# Nanobody swaps against arsenate reductase

The target was arsenate reductase from Saprolegniaceae.

Target sequence: MPATLYQNPLCNKCCTAKAMLLKYNEERPDESKLDYQVFEYLHVSWTREMLEDILAKIVPGEKSPSPLVMMRKIESEFTDLGLDKLDPVADRLRLLDAMIAHPILIERPIFIVDDKAVVARPADRIFELLS

Starting nanobody, numbered sequentially rather than by an antibody scheme: QVQLVESGGGSVQAGGSLRLSCAASGYRSIYYTTGWFRQAPGKEREGVAALNGLFGITYYADSVKGRFTVSLDNAKNTVYLQMNSLKPEDTALYYCAARSADGSVNVRLEEYDYWGQGTQVTVSA

Here is the predicted structure of the unmutated complex.
């Protein structure tokens, strides 16, 4: 199963994470190279199912991980839409729907390997998912 | 477990040279920025030089430009600080430190997460 990197090419941490993955593979024999795909997350048609899957991988073992763990709170949309005033438990679905309607609210980069995911801030958190 | 170990310190007369080593374990220096810092008695710790291992970008403090060179030996996972034309003012305890390669290459102490124990450099007149 290929790994996944959700990124924005204009983001410094995303560029660093990509460079790390490239260097990681350069230092490995061909049979051991990581197979991964890169997606521009702003162009993804997000669904609740996709976001729930990522949340479960970021916080394994937790029944209803807070959407806030994958949200970009420094964006003006976060405050402009009143998301900073929401209860992440009671308003969970509203937070998910906000990310679907406004993908800029999703924090990047997100790195996914099998059943695990990290928000790679700082970028070297990708190595938490690699052996 | 992340560890940084400095070596290569010692005593030298002014005008001499030394090469300090920063051997890393628990991570690969090619994915990190390594900074060199120093602290003389009674003074605050100050940044000397830094190397972003991933992109090859360097920084040097004005006081050491043209005299000090930072480099990485990826095979040994070791970052070097080559110190030439040493002055008594370079006498200090020298530390290496590391941070992720994301961000600008600088020597702001608060941005470095991992630190070595230091190696003494003494430059006599």
């Amino acid at each position: 199963m290929p790994a996944t990197l959700y990124q924005n090419p204009l983001c410094n941490k995303c560029c660093t994470a990509k460079a790390m993955l490239l260097k990681y593979n350069e230092e490995r024999p061909d049979e051991s190279k990581l197979d991964y795909q890169v997606f521009e997350y702003l162009h993804v048609s997000w669904t609740r199912e996709m976001l729930e899957d990522i949340l479960a991988k970021i916080v394994p073992g937790e029944k209803s991980p807070s959407p806030l763990v994958m949200m970009r709170k420094i964006e003006s949309e976060f405050t402009d839409l009143g998301l900073d005033k929401l209860d992440p438990v009671a308003d969970r679905l509203r937070l998910l729907d906000a990310m679907i309607a406004h993908p800029i609210l999703i924090e990047r980069p997100i790195f996914i390997v099998d059943d695990k995911a990290v928000v790679a801030r700082p970028a070297d958190r990708i190595f938490e998912l690699l052996s | 477990q992340v560890q940084l170990v400095e070596s290569g310190g010692g005593s030298v007369q002014a005008g001499g040279s030394l090469r300090l080593s920063c051997a890393a374990s628990g991570y690969r220096s090619i994915y990190y920025t390594t900074g060199w810092f120093r602290q003389a008695p009674g003074k605050e710790r100050e940044g000397v030089a830094a190397l972003n291992g991933l992109f090859g970008i360097t920084y040097y403090a004005d006081s050491v430009k043209g005299r000090f060179t930072v480099s990485l030996d990826n095979a040994k996972n070791t970052v070097y600080l080559q110190m030439n034309s040493l002055k008594p003012e370079d006498t200090a305890l020298y530390y290496c430190a590391a941070r992720s390669a994301d961000g600008s290459v600088n020597v702001r102490l608060e941005e470095y997460d991992y630190w070595g124990q230091g190696t003494q450099v003494t430059v006599s007149a």

All structures and outcomes here came from computational prediction, and none was confirmed by experiment.

## Round 1: Tyr32Arg, Gly103Asp, Asn106Gly

In the binder's CDR1, Tyr32 lay against target Asp124 and hydrogen-bonded to it. In CDR3, Gly103 grazed target Asn12, and Asn106 had no steady contact. The complex bearing these swaps was likely far looser than with the starting design, which remained the baseline. No reliable pose emerged, so contacts could not explain the drop or implicate any one swap.

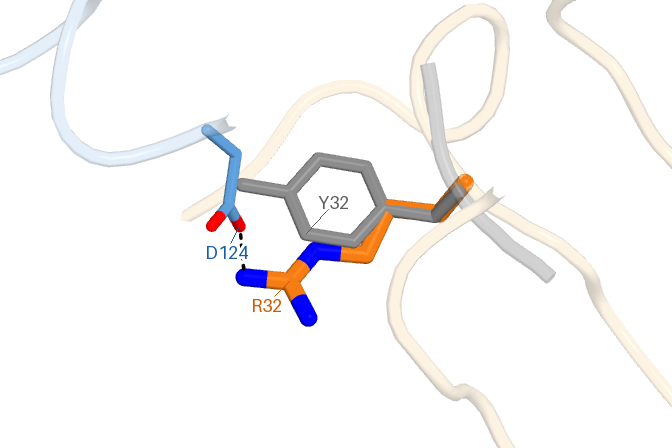
Tyr32Arg beside target Asp124, with the old side chain gray, the new one orange and the target residue blue. The close-ups each come from a single predicted structure, whose polar contacts are dashed; some don't hold up in repeat predictions, and the text doesn't count them.

## Round 2: Ser29Leu, Tyr32Arg

Both swaps fell in CDR1, where Ser29 had no regular partner and Tyr32 bonded to target Asp124. Relative to the baseline, the pair was predicted to bind better, and it was carried forward. Arg32 formed a salt bridge with Asp124, while Leu29 made no steady contact. Binder Arg28 gained a salt bridge to target Glu27, binder Phe55 reached target Thr16, and binder Ser100 moved its hydrogen bond to Asp124's backbone. Better charge pairing plausibly helped, though neither swap was tested alone.

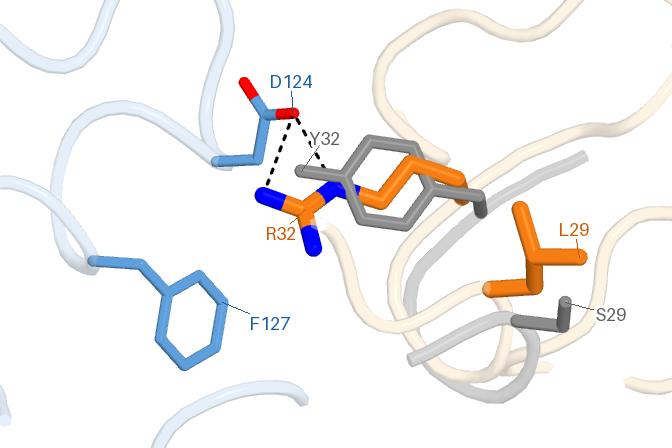
Tyr32Arg and Ser29Leu with target Asp124 and Phe127.

## Round 3: Leu54Tyr, Gly103Leu

Leu54 in CDR2 rested on the target's helical residues Ala19, Met20 and Lys23, and the backbone of binder Gly103 hydrogen-bonded to target Asn12. Due to these swaps, the modelled interaction was severely undermined, and both were dropped. The variant could not be placed with confidence. Either larger side chain may have crowded the target.

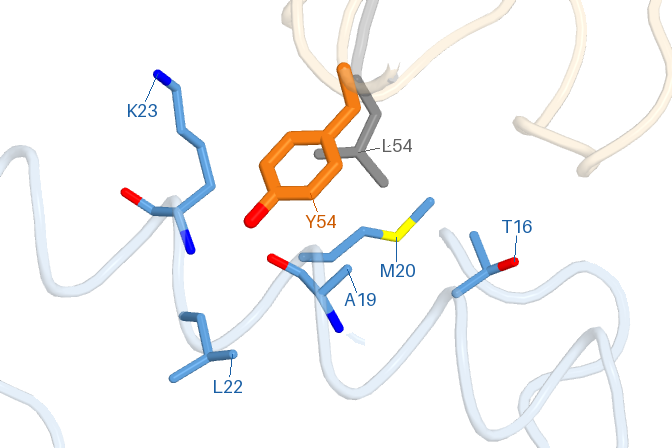
Leu54Tyr laid onto the earlier pose, with target Thr16, Ala19, Met20, Leu22 and Lys23.

## Round 4: Leu54Tyr, Asp102Gly

The same swap of helix-facing Leu54 came with one in CDR3. There, Asp102 formed a salt bridge with target Lys13, touched target Thr16, Pro122 and Ala123, and hydrogen-bonded to Ala123's backbone. The resulting complex was predicted to be much looser than the baseline, which stood. It had no dependable pose. Glycine could not supply the salt bridge, but the tyrosine may also have been costly.

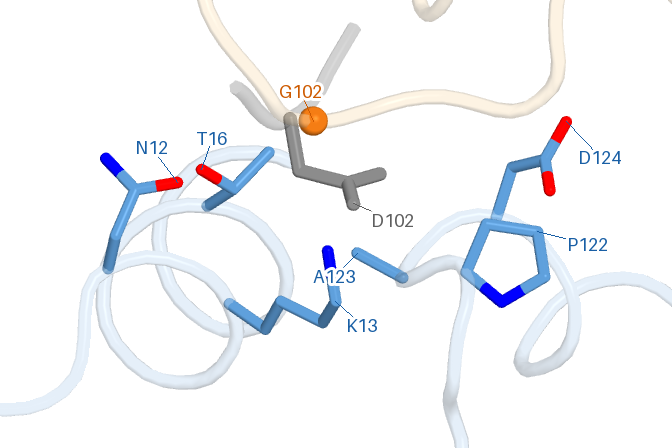
Asp102Gly laid onto the earlier pose, near target Lys13, Thr16, Pro122 and Ala123.

## Round 5: Arg28His, Arg32His, Asp102Val

Binder Arg28, Arg32 and Asp102 held salt bridges to target Glu27, Asp124 and Lys13, respectively. Relative to the baseline, this variant was expected to bind far worse and was discarded. Its placement was uncertain. Histidine is mostly neutral and valine is nonpolar, so all three charge pairs were probably lost.

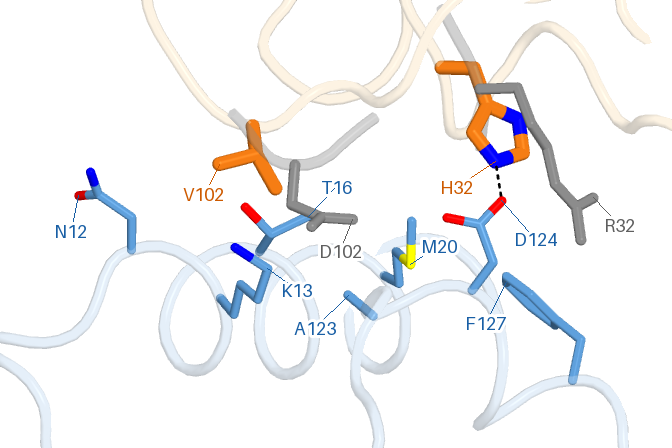
Asp102Val and Arg32His near target Lys13, Thr16, Asp124 and Phe127.

## Round 6: Arg32Gln, Gly103Glu

Binder Arg32 paired with target Asp124, while binder Gly103 bonded through its backbone to target Asn12. With these swaps, the computed interaction was greatly weakened, and the baseline stayed. Gln32 kept only a hydrogen bond to Asp124, and Glu103 merely brushed target Asn12, Lys13, Cys15 and Thr16. Binder Phe55 and Ser100 lost target Thr16 and Asp124, respectively. Giving up a salt bridge without gaining a firm contact may explain the loss.

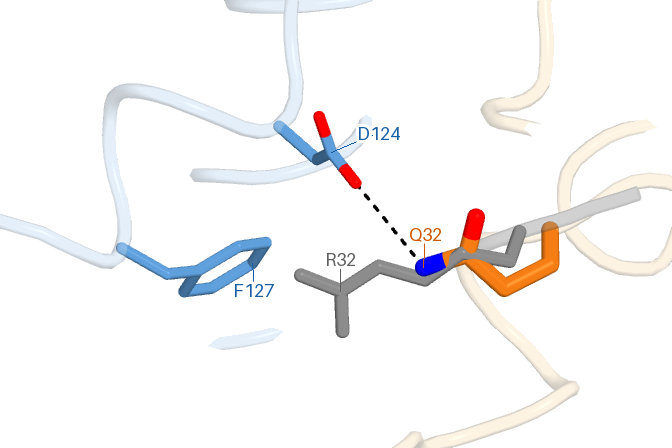
Arg32Gln with target Asp124 and Phe127.

## Round 7: Tyr27Asp, Ala101Leu

Tyr27 in CDR1 only just reached target Asp124, and Ala101 in CDR3 skimmed target Thr16 and Met20. The modelled complex carrying both swaps was far looser than the baseline, so neither was kept. No convincing pose was found. The new aspartate might have repelled Asp124, or the leucine might have lacked room against the helix.

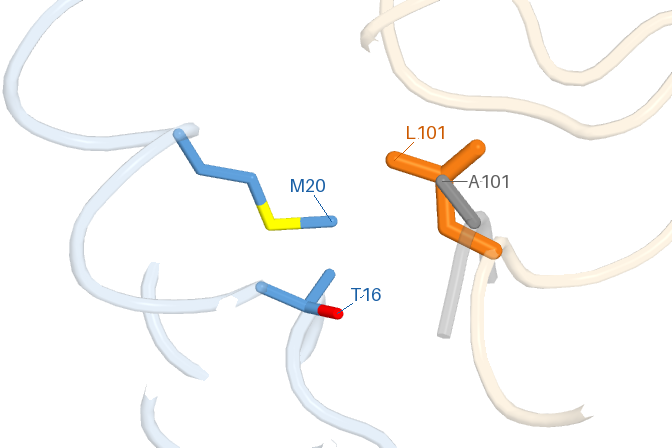
Ala101Leu with target Thr16 and Met20.

## Round 8: Arg32Tyr, Asp102Ser

These swaps replaced the binder's salt-bridge partners for target Asp124 and Lys13, restoring the original tyrosine at position 32. Compared with the baseline, the variant was predicted to bind much worse and was set aside. Tyr32 hydrogen-bonded to Asp124, but Ser102 made only glancing contact with target Asn12 and Thr16. Binder Arg28 also lost its bridge to target Glu27. The missing charge pairs were a likely cause.

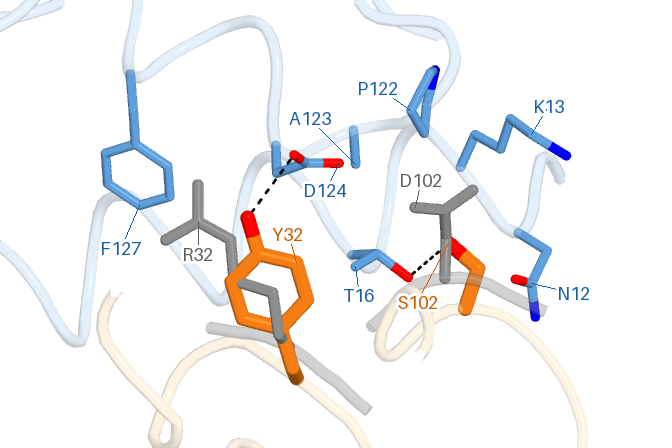
Asp102Ser and Arg32Tyr near target Asn12, Lys13, Thr16 and Asp124.

## Round 9: Ile30Glu, Leu54Glu

Ile30 in CDR1 leaned on target Lys23, and binder Leu54 covered target Ala19, Met20 and Lys23. Due to the two glutamates, the predicted interaction was badly undermined, and the baseline held. The variant had no trustworthy pose. Despite the lysine's charge, this patch probably offered mainly nonpolar surface, where burying a carboxylate is costly.

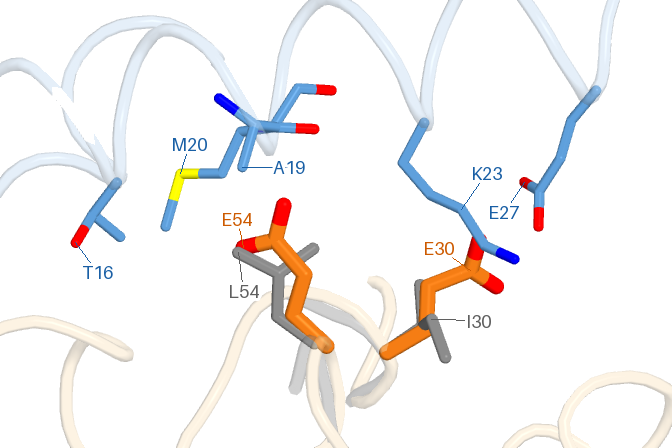
Leu54Glu and Ile30Glu laid onto the earlier pose, near target Ala19, Met20, Lys23 and Glu27.

## Round 10: Ile57Lys, Gly103Asp, Ser104Asp

Ile57 in CDR2 and Ser104 in CDR3 lacked steady contacts, while binder Gly103 made its backbone bond to target Asn12. The complex with all three swaps was predicted to be tighter, and this design became the baseline. Asp103 lay against Asn12 and hydrogen-bonded to it. Lys57 and Asp104 found no lasting partner, and binder Phe55 lost target Thr16. Extra negative charge near target Lys13 may have helped, but the credit could not be divided.

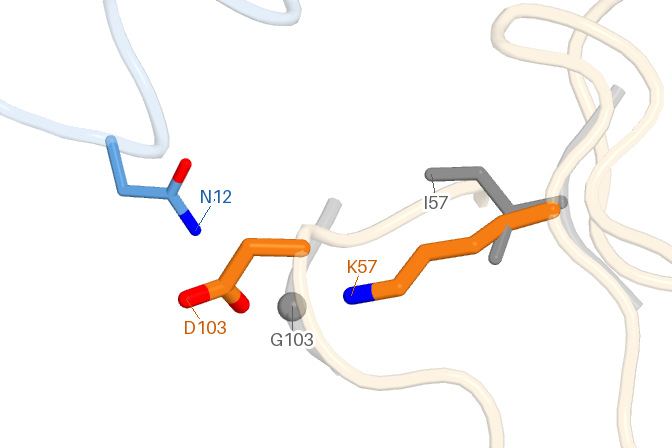
Gly103Asp and Ile57Lys with target Asn12.

## Round 11: Gly53Ala, Val107Ile

Neither Gly53 in CDR2 nor Val107 in CDR3 touched the target consistently. Relative to the baseline, the pair was expected to bind far worse and was rejected. The new residues made no steady contact either, yet binder Ser100 lost its hold on target Pro122 and Asp124. This suggested an indirect effect on the shape of CDR3.

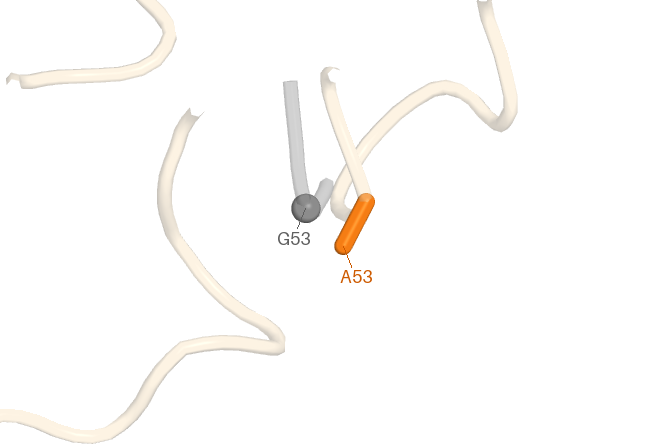
Gly53Ala, with no target residue close enough to be drawn.

## Round 12: Tyr31Glu, Asp102Glu, Asp103Asn

Tyr31 in CDR1 nestled among target Met20, Lys23, Tyr24 and Phe127, hydrogen-bonding to Tyr24's backbone. Binder Asp102 paired with target Lys13, and binder Asp103 bonded to target Asn12. These swaps sharply weakened the modelled interaction and were not retained. No pose was reliable. Replacing an aromatic ring with a charge in a largely hydrophobic site was a plausible cause, though the CDR3 swaps may have contributed.

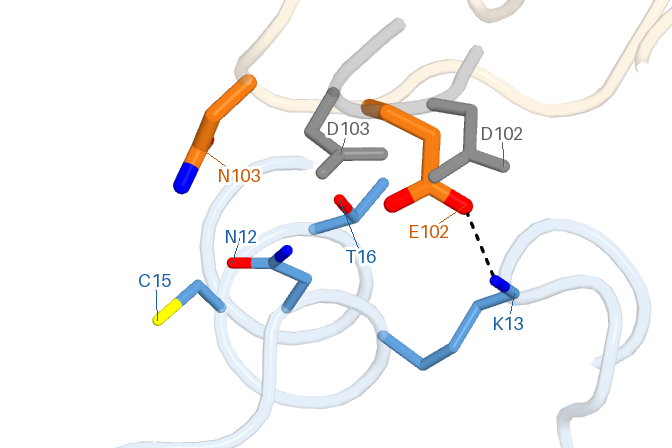
Asp102Glu and Asp103Asn with target Asn12, Lys13, Cys15 and Thr16.

## Round 13: Arg32Lys, Ala101His

Binder Arg32 both lay against and charge-paired with target Asp124, while binder Ala101 lightly touched target Thr16 and Met20. The complex bearing these swaps was computed to be far looser, leaving the baseline unchanged. Lys32 kept the salt bridge without the packing, and His101 pressed on Thr16 and Met20. Binder Phe55 and Asp103 also gained contacts with Thr16, but binder Ser100 lost Asp124. The added contacts apparently could not offset a poorer fit around that aspartate.

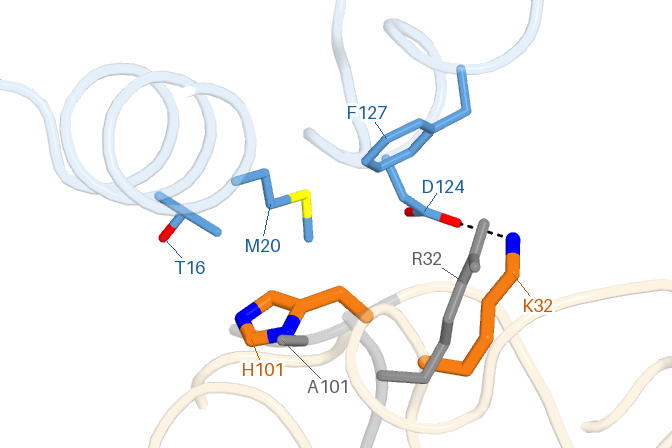
Ala101His and Arg32Lys with target Thr16, Met20, Asp124 and Phe127.

## Round 14: Asp103Gly, Asp104Pro

In CDR3, Asp103 bonded to target Asn12, and Asp104 had no stable partner. Relative to the baseline, the variant was predicted to bind about the same, and it was not adopted. Gly103 bonded to Asn12 through its backbone, while binder Phe55 and Asp102 regained target Thr16. Those contacts may have compensated, and neither replaced aspartate seemed essential.

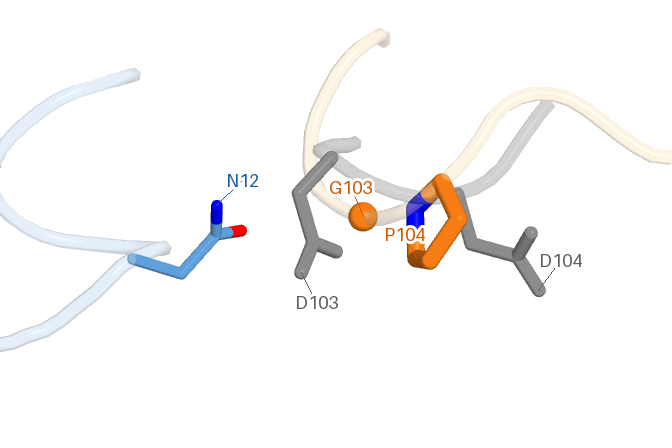
Asp103Gly and Asp104Pro with target Asn12.

## Round 15: Leu54Trp, Asp102Gly

Binder Leu54 sat on target Ala19, Met20 and Lys23, and binder Asp102 bridged to target Lys13. Due to these swaps, the predicted interaction was heavily undermined, and both were dropped. The binder's position was left unresolved. Tryptophan may have been too bulky for the helix face, while glycine removed a charge partner.

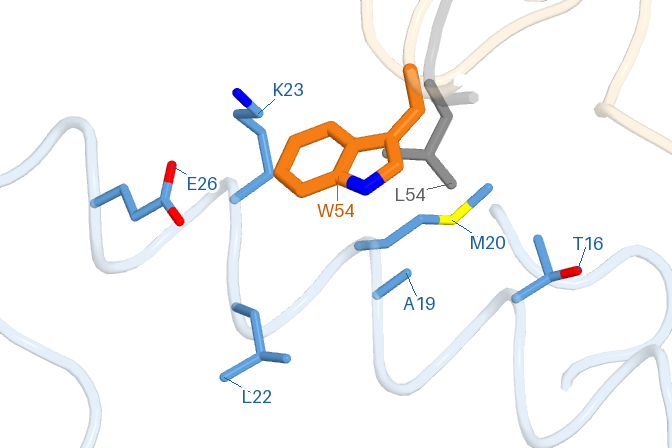
Leu54Trp laid onto the earlier pose, near target Ala19, Met20, Leu22 and Lys23.

## Round 16: Tyr27Glu, Arg32Met, Asp102Glu

Binder Tyr27 grazed target Asp124, and binder Arg32 and Asp102 formed salt bridges with target Asp124 and Lys13. The complex with these swaps was expected to be much looser than the baseline, which was kept. No clear pose resulted. Removing a positive charge and adding a negative one near Asp124 probably hurt, and the longer acid at position 102 may have fitted poorly.

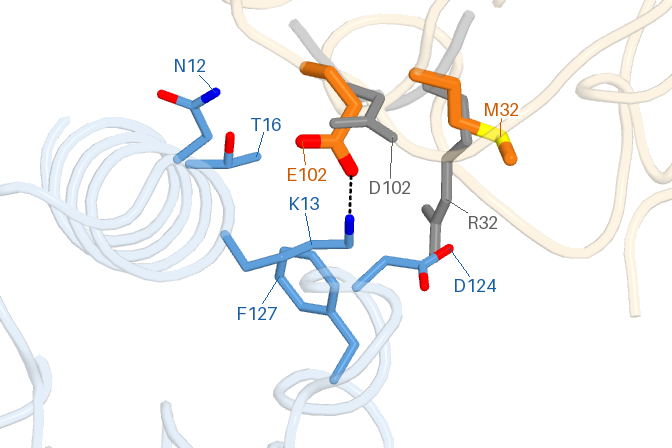
Asp102Glu and Arg32Met near target Lys13, Thr16, Asp124 and Phe127.

## Round 17: Arg28Tyr, Asp102Tyr

Binder Arg28 and Asp102 were charge partners of target Glu27 and Lys13. Against the baseline, the double tyrosine variant was predicted to bind far worse and was discarded. Tyr28 made no steady contact, and Tyr102 touched Lys13 without a salt bridge. Binder Arg32 shifted its packing from target Asp124 to target Phe127, and binder Ser100 lost Asp124. Aromatic contact seemingly could not replace the two charge pairs.

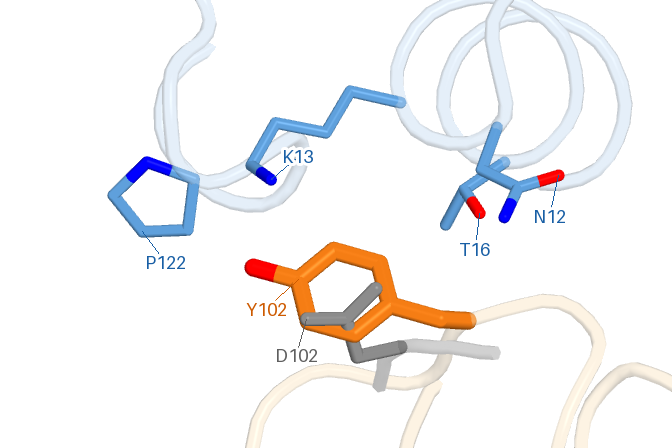
Asp102Tyr with target Asn12, Lys13, Thr16 and Pro122.

## Round 18: Gly53Ala, Asn106Gly

Gly53 in CDR2 and Asn106 in CDR3 both lacked steady target contacts. Due to these swaps, the modelled interaction was reinforced, and both were kept. Neither new residue engaged the target, but binder Phe55 and Asp102 settled against target Thr16, perhaps through small loop adjustments. Gly53Ala had fared very differently beside Val107Ile on the same baseline, so the accompanying swap mattered.

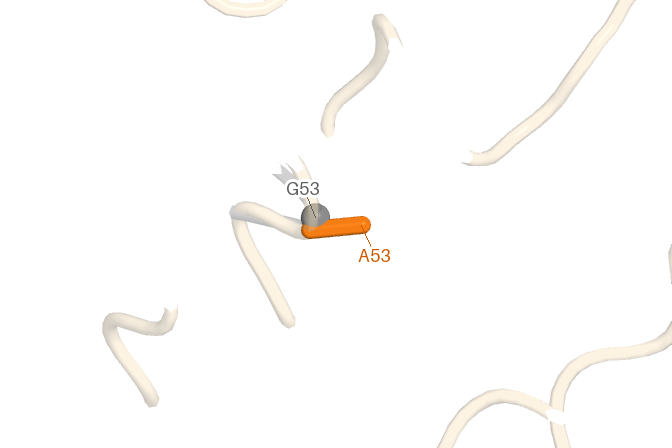
Gly53Ala, with no target residue near enough to show.

## The final design

The best design overall came from round 18: QVQLVESGGGSVQAGGSLRLSCAASGYRLIYRTTGWFRQAPGKEREGVAALNALFGKTYYADSVKGRFTVSLDNAKNTVYLQMNSLKPEDTALYYCAARSADDDVGVRLEEYDYWGQGTQVTVSA

It carried Ser29Leu, Tyr32Arg, Gly53Ala, Ile57Lys, Gly103Asp, Ser104Asp and Asn106Gly. It was predicted to bind far better than the start, with a confidently modelled interface in which binder Asp103 now also bridged to target Lys13. All three swaps rejected together in round 1 were present, suggesting that their effect depended on the surrounding sequence.

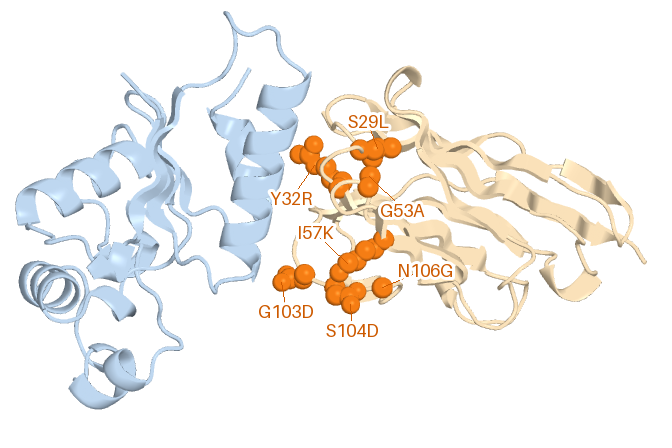
The final complex, with the target pale blue, the binder pale orange and side chains that differ from the start as orange spheres.

## What the target wanted from a binder

The predictions favored a nonpolar center. Binder Tyr31 set its ring among target Met20, Lys23, Tyr24 and Phe127, while binder Ile30, Leu54 and Phe55 covered the target helix from Thr16 to Lys23.

Around that center they favored matched charges and hydrogen bonds: binder Arg32 and the small, polar Ser100 at target Asp124, binder Asp102 at target Lys13, and framework Asn74 at target Glu27. Binder position 103 accommodated aspartate or glycine.

The predictions disfavored variants with acids at binder positions 27, 30, 31 or 54, larger side chains at 54 or 101, or any replacement of Arg28, Arg32 or Asp102. Every round combined swaps, so these preferences remained inferences about individual positions.